# Shaping a minibinder's interface with a tRNA methyltransferase

The target is a putative tRNA (cytidine(34)-2'-O)-methyltransferase from Bifidobacterium.

Target sequence: MTNEERALEAQGAEAAQTATRNAEAKVEKMFEYGYRKSNYGPDELVTDAHGNPISVVDAMLSAEDAAKAETSTPHLCYYSPRIPGNTGSAIRLCAVTGTILHLVEPLGFNLRDTKLRRAGLDYHDMAHVVLHPDFDNLVQSMPNSRIIAFTAHATKLYTEIEYKPTDILLFGPEPGDIPDPMDIMAGPHVAEQVRLPMRPSLRSLNLTNCASIAIYEAWRQLNFIGGK

Starting binder sequence: MSQKVMELQVLFEVVLRSDSRMIAYKAAAIVETLKEVKEDPSNPEEYEGAKAYVRANLPKLEEKKKSGPYRLQLAFLIDDLKEFLK

Co-folded model of the target and the binder:
Amino acid sequence: MTNEERALEAQGAEAAQTATRNAEAKVEKMFEYGYRKSNYGPDELVTDAHGNPISVVDAMLSAEDAAKAETSTPHLCYYSPRIPGNTGSAIRLCAVTGTILHLVEPLGFNLRDTKLRRAGLDYHDMAHVVLHPDFDNLVQSMPNSRIIAFTAHATKLYTEIEYKPTDILLFGPEPGDIPDPMDIMAGPHVAEQVRLPMRPSLRSLNLTNCASIAIYEAWRQLNFIGGK
Amino acid sequence: MSQKVMELQVLFEVVLRSDSRMIAYKAAAIVETLKEVKEDPSNPEEYEGAKAYVRANLPKLEEKKKSGPYRLQLAFLIDDLKEFLK
């Protein structure tokens, strides 16, 4: 191999190393961005009550404000949701019940996705949503809340819990490539595990249908305070 | 081959090999790289090179989506790539 050929190979190897480092740095940047902010960019907008645009990030509820909130229902939490339609439906559910929705990253979809945004989200819908970079952040931000995990593995029925407005009703992700997150759903921060009863079937109930049933049972126990 | 196209190739390989939930951030890195290429008018050959690479490799992502985990993350990435090719 000539010296010229050796120099060209060294330049090619250096360029490939630089591309790899830059790619890895960008992945880390995307992770850090999602940790500290939503996936929405500065020009992603929703409409406020006066018809003025505001950024999605500015419309979201902070974890601090969520911890201080007095709500008429428990909080809802989706751990690592994968299907944007389920999350979109949960945002609507929470908006109409006055429920705070906690989303724990990573999400299986981009919050900047036009499908999710164009489903009619506005600042009222987003004002009930808190985005967390990980489960530890949820736990640390909500120190006075009991976490009640909804899992098919539980033996206790969801109606056997006396719900409090400070409770967090935790749902895992839709079935997929992440192993069932039993390190979360049955982990040390979960106070209770409960299930919805179902007839024997090969079919499962949609995530947001499950969440709706759970929230309305808890709200029923709380005498539908704030409802009409 | 341009630096951004080489970065894109690395990112595609990383997504195609991924079996973890971090795939969402790897996919976001692809989308951000394509945005940077599209918004830089000073290097039109890089934009055309990126389009050619995406067009050639999109079927690999479609195949991964059919038989593997992370179908939703891959579906969103594929939709973003199709939009980029428009």

All structures and binding effects here are model predictions, and experiments might show otherwise.

## Charged side chains on helices 1 and 4

The first mutant, E7Q in binder helix 1, ranks lower than the starting design and is dropped. Glutamine keeps glutamate's size while removing its charge, but neither design has a reliable placement on the target, so contacts cannot explain the difference.

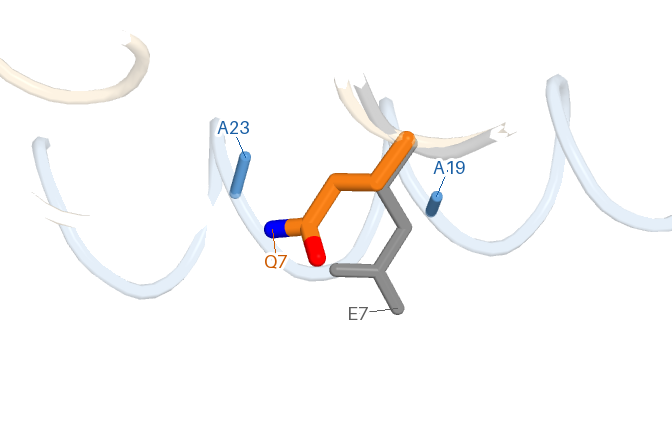
E7Q near target A19 and A23, with the old binder overlaid on the new pose, the old side chain gray, the new one orange and target residues blue. These views use one predicted model apiece and draw its polar contacts as dashes; some don't hold up in repeat predictions, and the text doesn't count them.

The next mutant combines K4R, K65A and K82E and comes out far ahead in the prediction, so all three are carried forward. The binder now has a defined pose, in which E82 on helix 4 forms a salt bridge with target R112. Binder R4 (helix 1) and A65 (helix 3) make no consistent target contact. Replacing a positive charge with a negative one beside an arginine plausibly helps, although no mutant tests K82E alone.

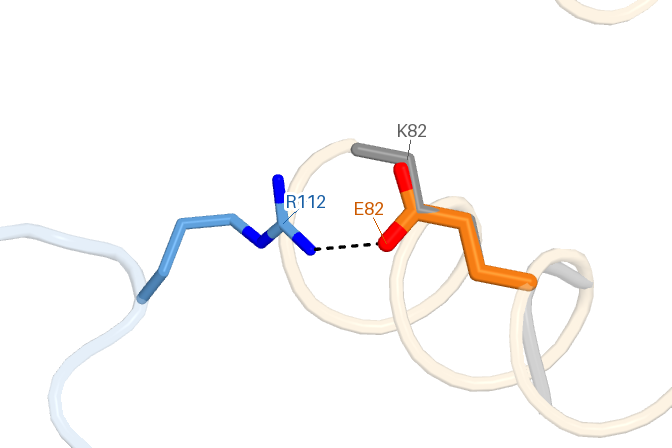
K82E beside target R112, with the old binder overlaid on the new pose.

D79E, also in helix 4, is predicted to impair binding severely. Binder D79 lies against target R112 and forms a salt bridge with it, whereas the mutant cannot be placed with confidence. Since the charge is unchanged, the extra methylene of glutamate probably fits this site poorly.

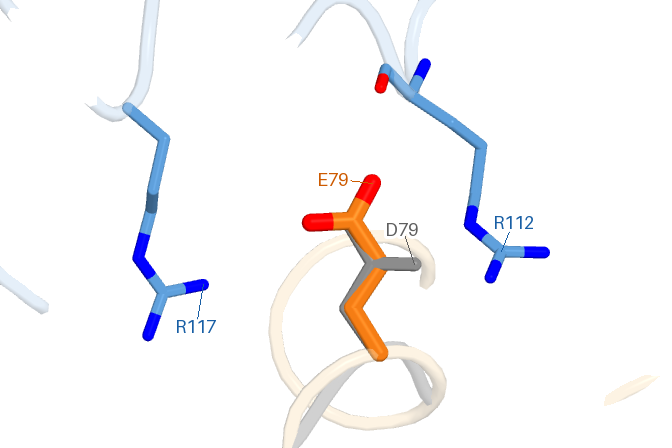
D79E superimposed on the earlier pose, with target R112 and R117.

R71F, earlier in the same helix, ranks far lower than the best design so far. Binder R71 pairs with target E105 and rests against L131, while phenylalanine touches target L111 instead. That hydrophobic contact apparently cannot replace a side chain that offers both packing and a complementary charge.

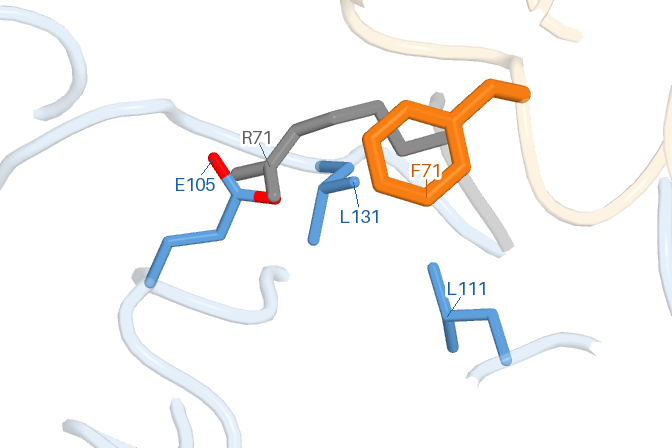
R71F among target E105, L111 and L131.

## Helices 1 and 2 along the target's N-terminal helix

Together, E7R, V10P and R17Y in helix 1 are expected to reduce affinity sharply. Binder E7 had packed against target A19 and N22, hydrogen-bonded to N22 and formed a salt bridge with K26. Binder V10 had touched target A23, while R17 had no regular partner. The mutant has no dependable pose. Proline may distort the helix and arginine may repel target K26, but these effects cannot be separated.

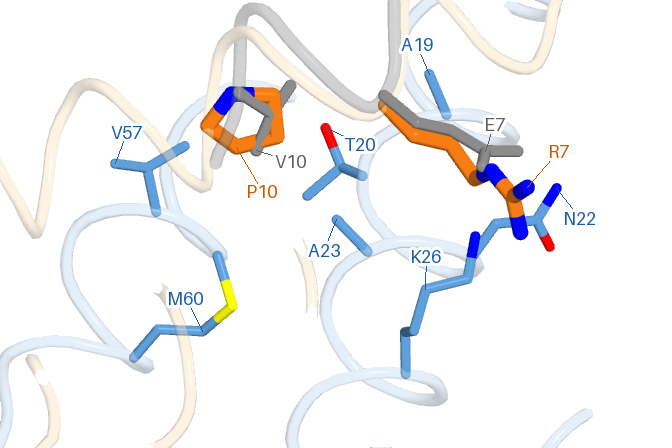
E7R and V10P superimposed on the earlier pose, near target A19, N22, A23 and K26.

V14M, in helix 1, is predicted to improve binding and joins the best design so far. Valine makes no lasting target contact, while the longer methionine grazes target A23, E24 and V27. Its reach may help, though such faint contact is an incomplete explanation. Meanwhile, binder E7 loses its salt bridge to target K26, and binder M22 and E32 lose their packing against target F31 and K26, respectively.

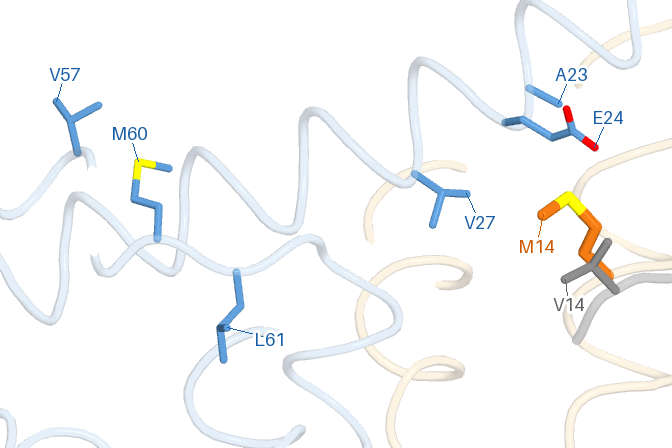
V14M with nearby target residues, including A23, E24 and V27.

A mutant pairing E7M with D79E is far inferior by the score, and its pose changes. Binder M7 lies against target N22, A23 and K26, without glutamate's hydrogen bond to N22. Binder position 79 trades its salt bridge with target R112 for one with target R82. Because D79E is already damaging alone, the methionine's share is unclear.

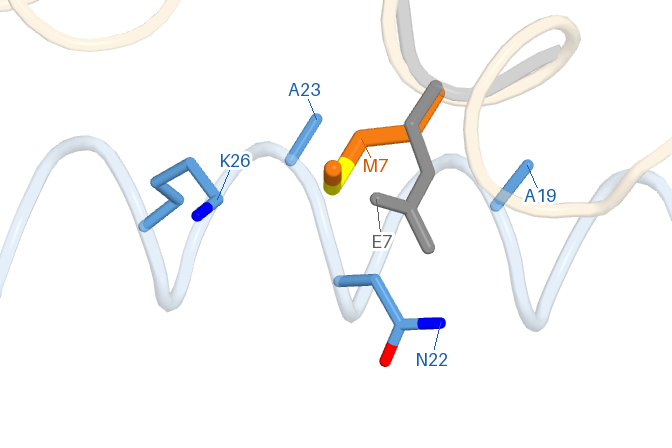
E7M near target A19, N22, A23 and K26, with the old binder overlaid on the new pose.

A29E, in helix 2, comes out far behind in the prediction. Binder A29 sits against target K26 and V27, and with glutamate there no reliable pose emerges. A nearby lysine might seem to invite an acid, but the site probably lacks room for a larger, charged group.

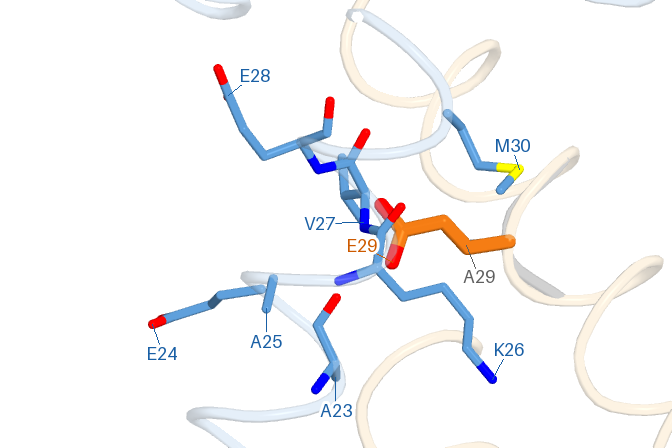
A29E superimposed on the earlier pose, near target K26, V27 and M30.

Combining L11V in helix 1 with D79E ranks much lower. Valine preserves leucine's contact with target A23, but binder E79 has no stable partner in place of target R112. Binder R21 also loses its contacts with target A127 and V130, and binder Y25 its hydrogen bond to target H124, although binder M14 and M22 gain packing. D79E could account for the decline, leaving the effect of L11V unresolved.

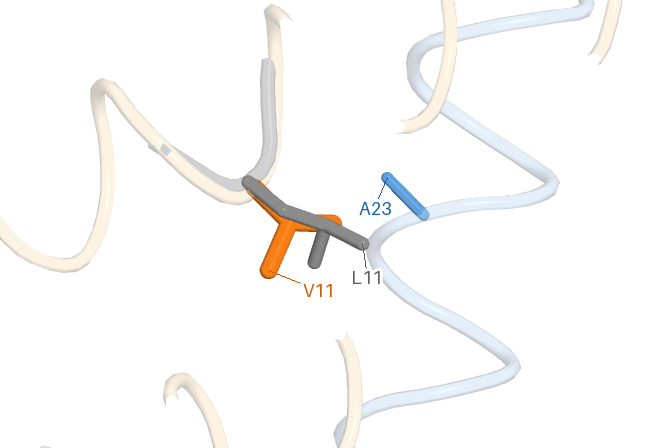
L11V beside target A23, with the old binder overlaid on the new pose.

## Packing and charge pairs across helices 1, 2 and 4

E36K in helix 2 and F76I in helix 4 are together predicted to impair binding greatly. The first turns a salt bridge with target K26 into a meeting of positive charges. The second removes a ring that lies against target R117, Y123 and M126, at a position that also makes backbone hydrogen bonds with R117 and Y123. The pose shifts, and isoleucine finds no consistent contact. Either repulsion or lost packing could be responsible.

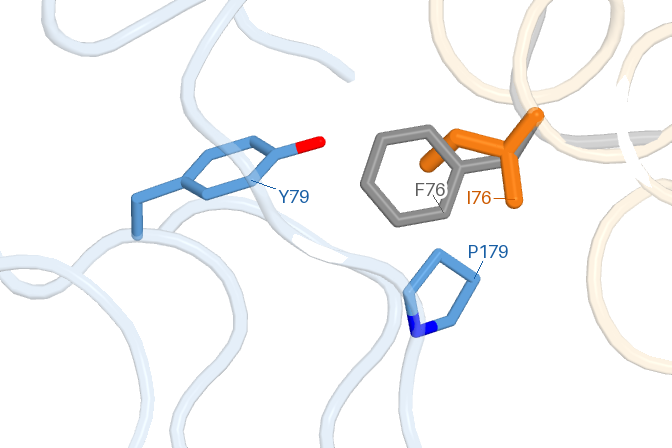
F76I with target Y79 and P179, with the old binder overlaid on the new pose.

With M14E and A29Y, the design ranks far lower. Binder position 14 exchanges methionine's light contacts for a negative charge close to target E24, which likely repels it. Tyrosine at binder position 29 keeps the contact with target K26 but loses V27, and packing rearranges around binder E7, V10, L11 and R21. As with A29E, crowding is plausible, though here it is not isolated.

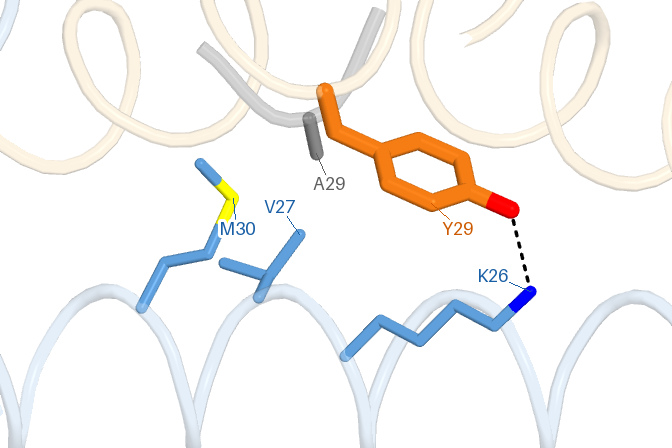
A29Y beside target K26, V27 and M30.

Q3F in helix 1 together with L72Y in helix 4 is expected to reduce affinity substantially. Phenylalanine touches target A15 but gives up glutamine's hydrogen bond to that residue's backbone. Tyrosine retains leucine's contacts with target L111 and M126, loses V129 and adds I91 and L116. Binder E7 even regains its salt bridge with target K26. The missing hydrogen bond, or a bulky, hydroxyl-bearing ring in a hydrophobic patch, may outweigh these gains.

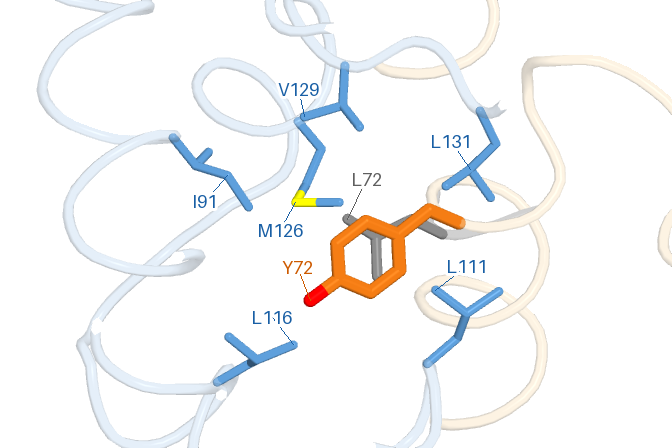
L72Y among target I91, L111, L116, M126, V129 and L131.

The mutant carrying A27Q in helix 2 and D80A in helix 4 falls far behind in the prediction. Both original residues meet target Y123, the alanine through packing and the aspartate through a hydrogen bond. Binder D80 also forms a salt bridge with target R117. In the altered pose neither replacement holds a contact, suggesting that this patch helps position the binder.

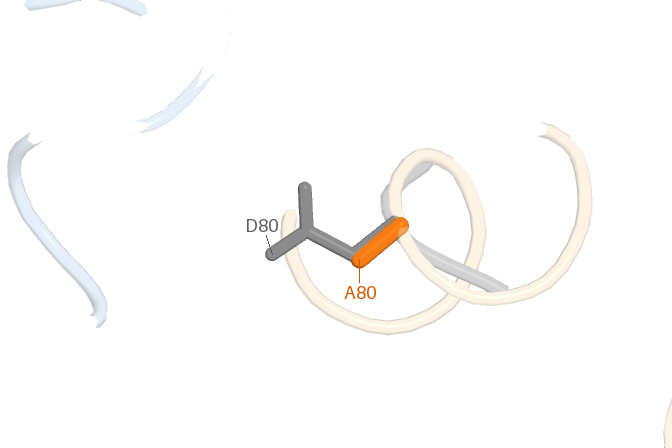
D80A, with the old binder overlaid on the new pose and no target residue close enough to draw.

## Helix 3 and the preceding loop

P41K in the loop and Y47A in helix 3 are together expected to enhance affinity, and both enter the best design so far. Neither position has a steady target contact before or after, so any effect is presumably indirect. Elsewhere, binder S20, M22 and R71 gain packing against target E64, F31 and L111, respectively, while binder Y25 loses its hydrogen bond to target H124. The helices may settle slightly differently, but the contacts do not show which mutation matters.

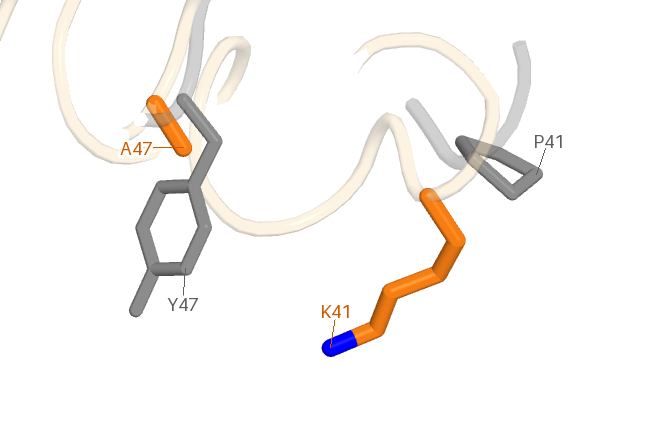
P41K and Y47A, with no target residue close enough to draw.

## Contacts with target N22, K26 and Y123

A mutant with E7K, E36D and L77A is markedly inferior by the score. It has no trustworthy pose, whereas previously binder E7 hydrogen-bonded to target N22, E36 paired with target K26, and L77 made a backbone hydrogen bond with target Y123. The reversed charge or the shorter acid could disturb the first two interactions. Alanine retains the backbone groups, so any harm from L77A may come through the packing of helix 4.

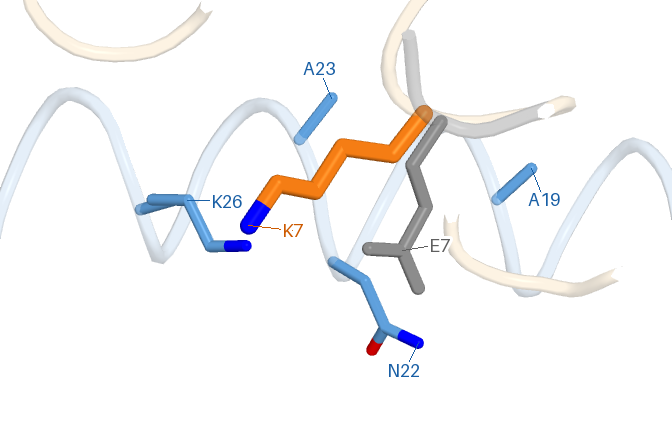
E7K superimposed on the earlier pose, with target A19, N22, A23 and K26.

## The interface as a whole

The best design overall carries K4R, V14M, P41K, Y47A, K65A and K82E. It ranks far higher than the start and has a confidently predicted interface.

Final binder sequence: MSQRVMELQVLFEMVLRSDSRMIAYKAAAIVETLKEVKEDKSNPEEAEGAKAYVRANLPKLEEKAKSGPYRLQLAFLIDDLEEFLK

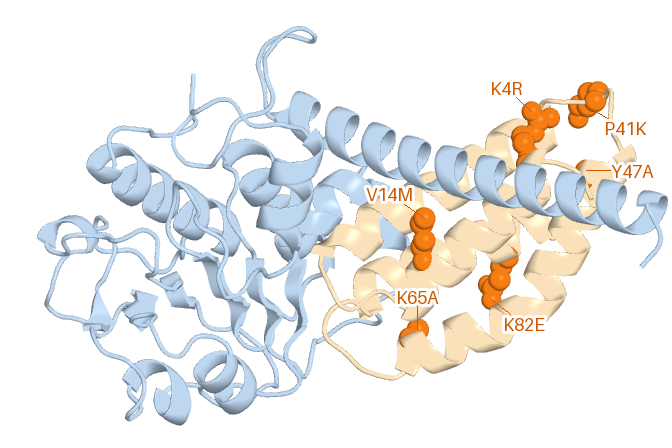
The final complex, with the target pale blue, the binder pale orange and side chains that differ from the start as orange spheres.

The predictions favor a helix 4 that matches the target's charges: binder D79 and E82 opposite target R112, D80 opposite target R117, and R71 opposite target E105. Single mutations support aspartate over glutamate at 79 and arginine over phenylalanine at 71. Among these charges, binder L72 and F76 supply hydrophobic packing around target M126, though their evidence comes from combined mutations.

On binder helices 1 and 2, the favored pattern is hydrogen bonding from Q3 and E7, nonpolar side chains at 10, 11 and 14, small residues at 27 and 29, and E36 facing target K26. Binder R21, M22 and Y25 extend the modelled interface but remain untested.

The predictions argue against like charges near target E24 or K26, proline within helix 1, and bulk where binder alanines meet the target. They also leave room for gains away from the interface, around binder helix 3 and its preceding loop.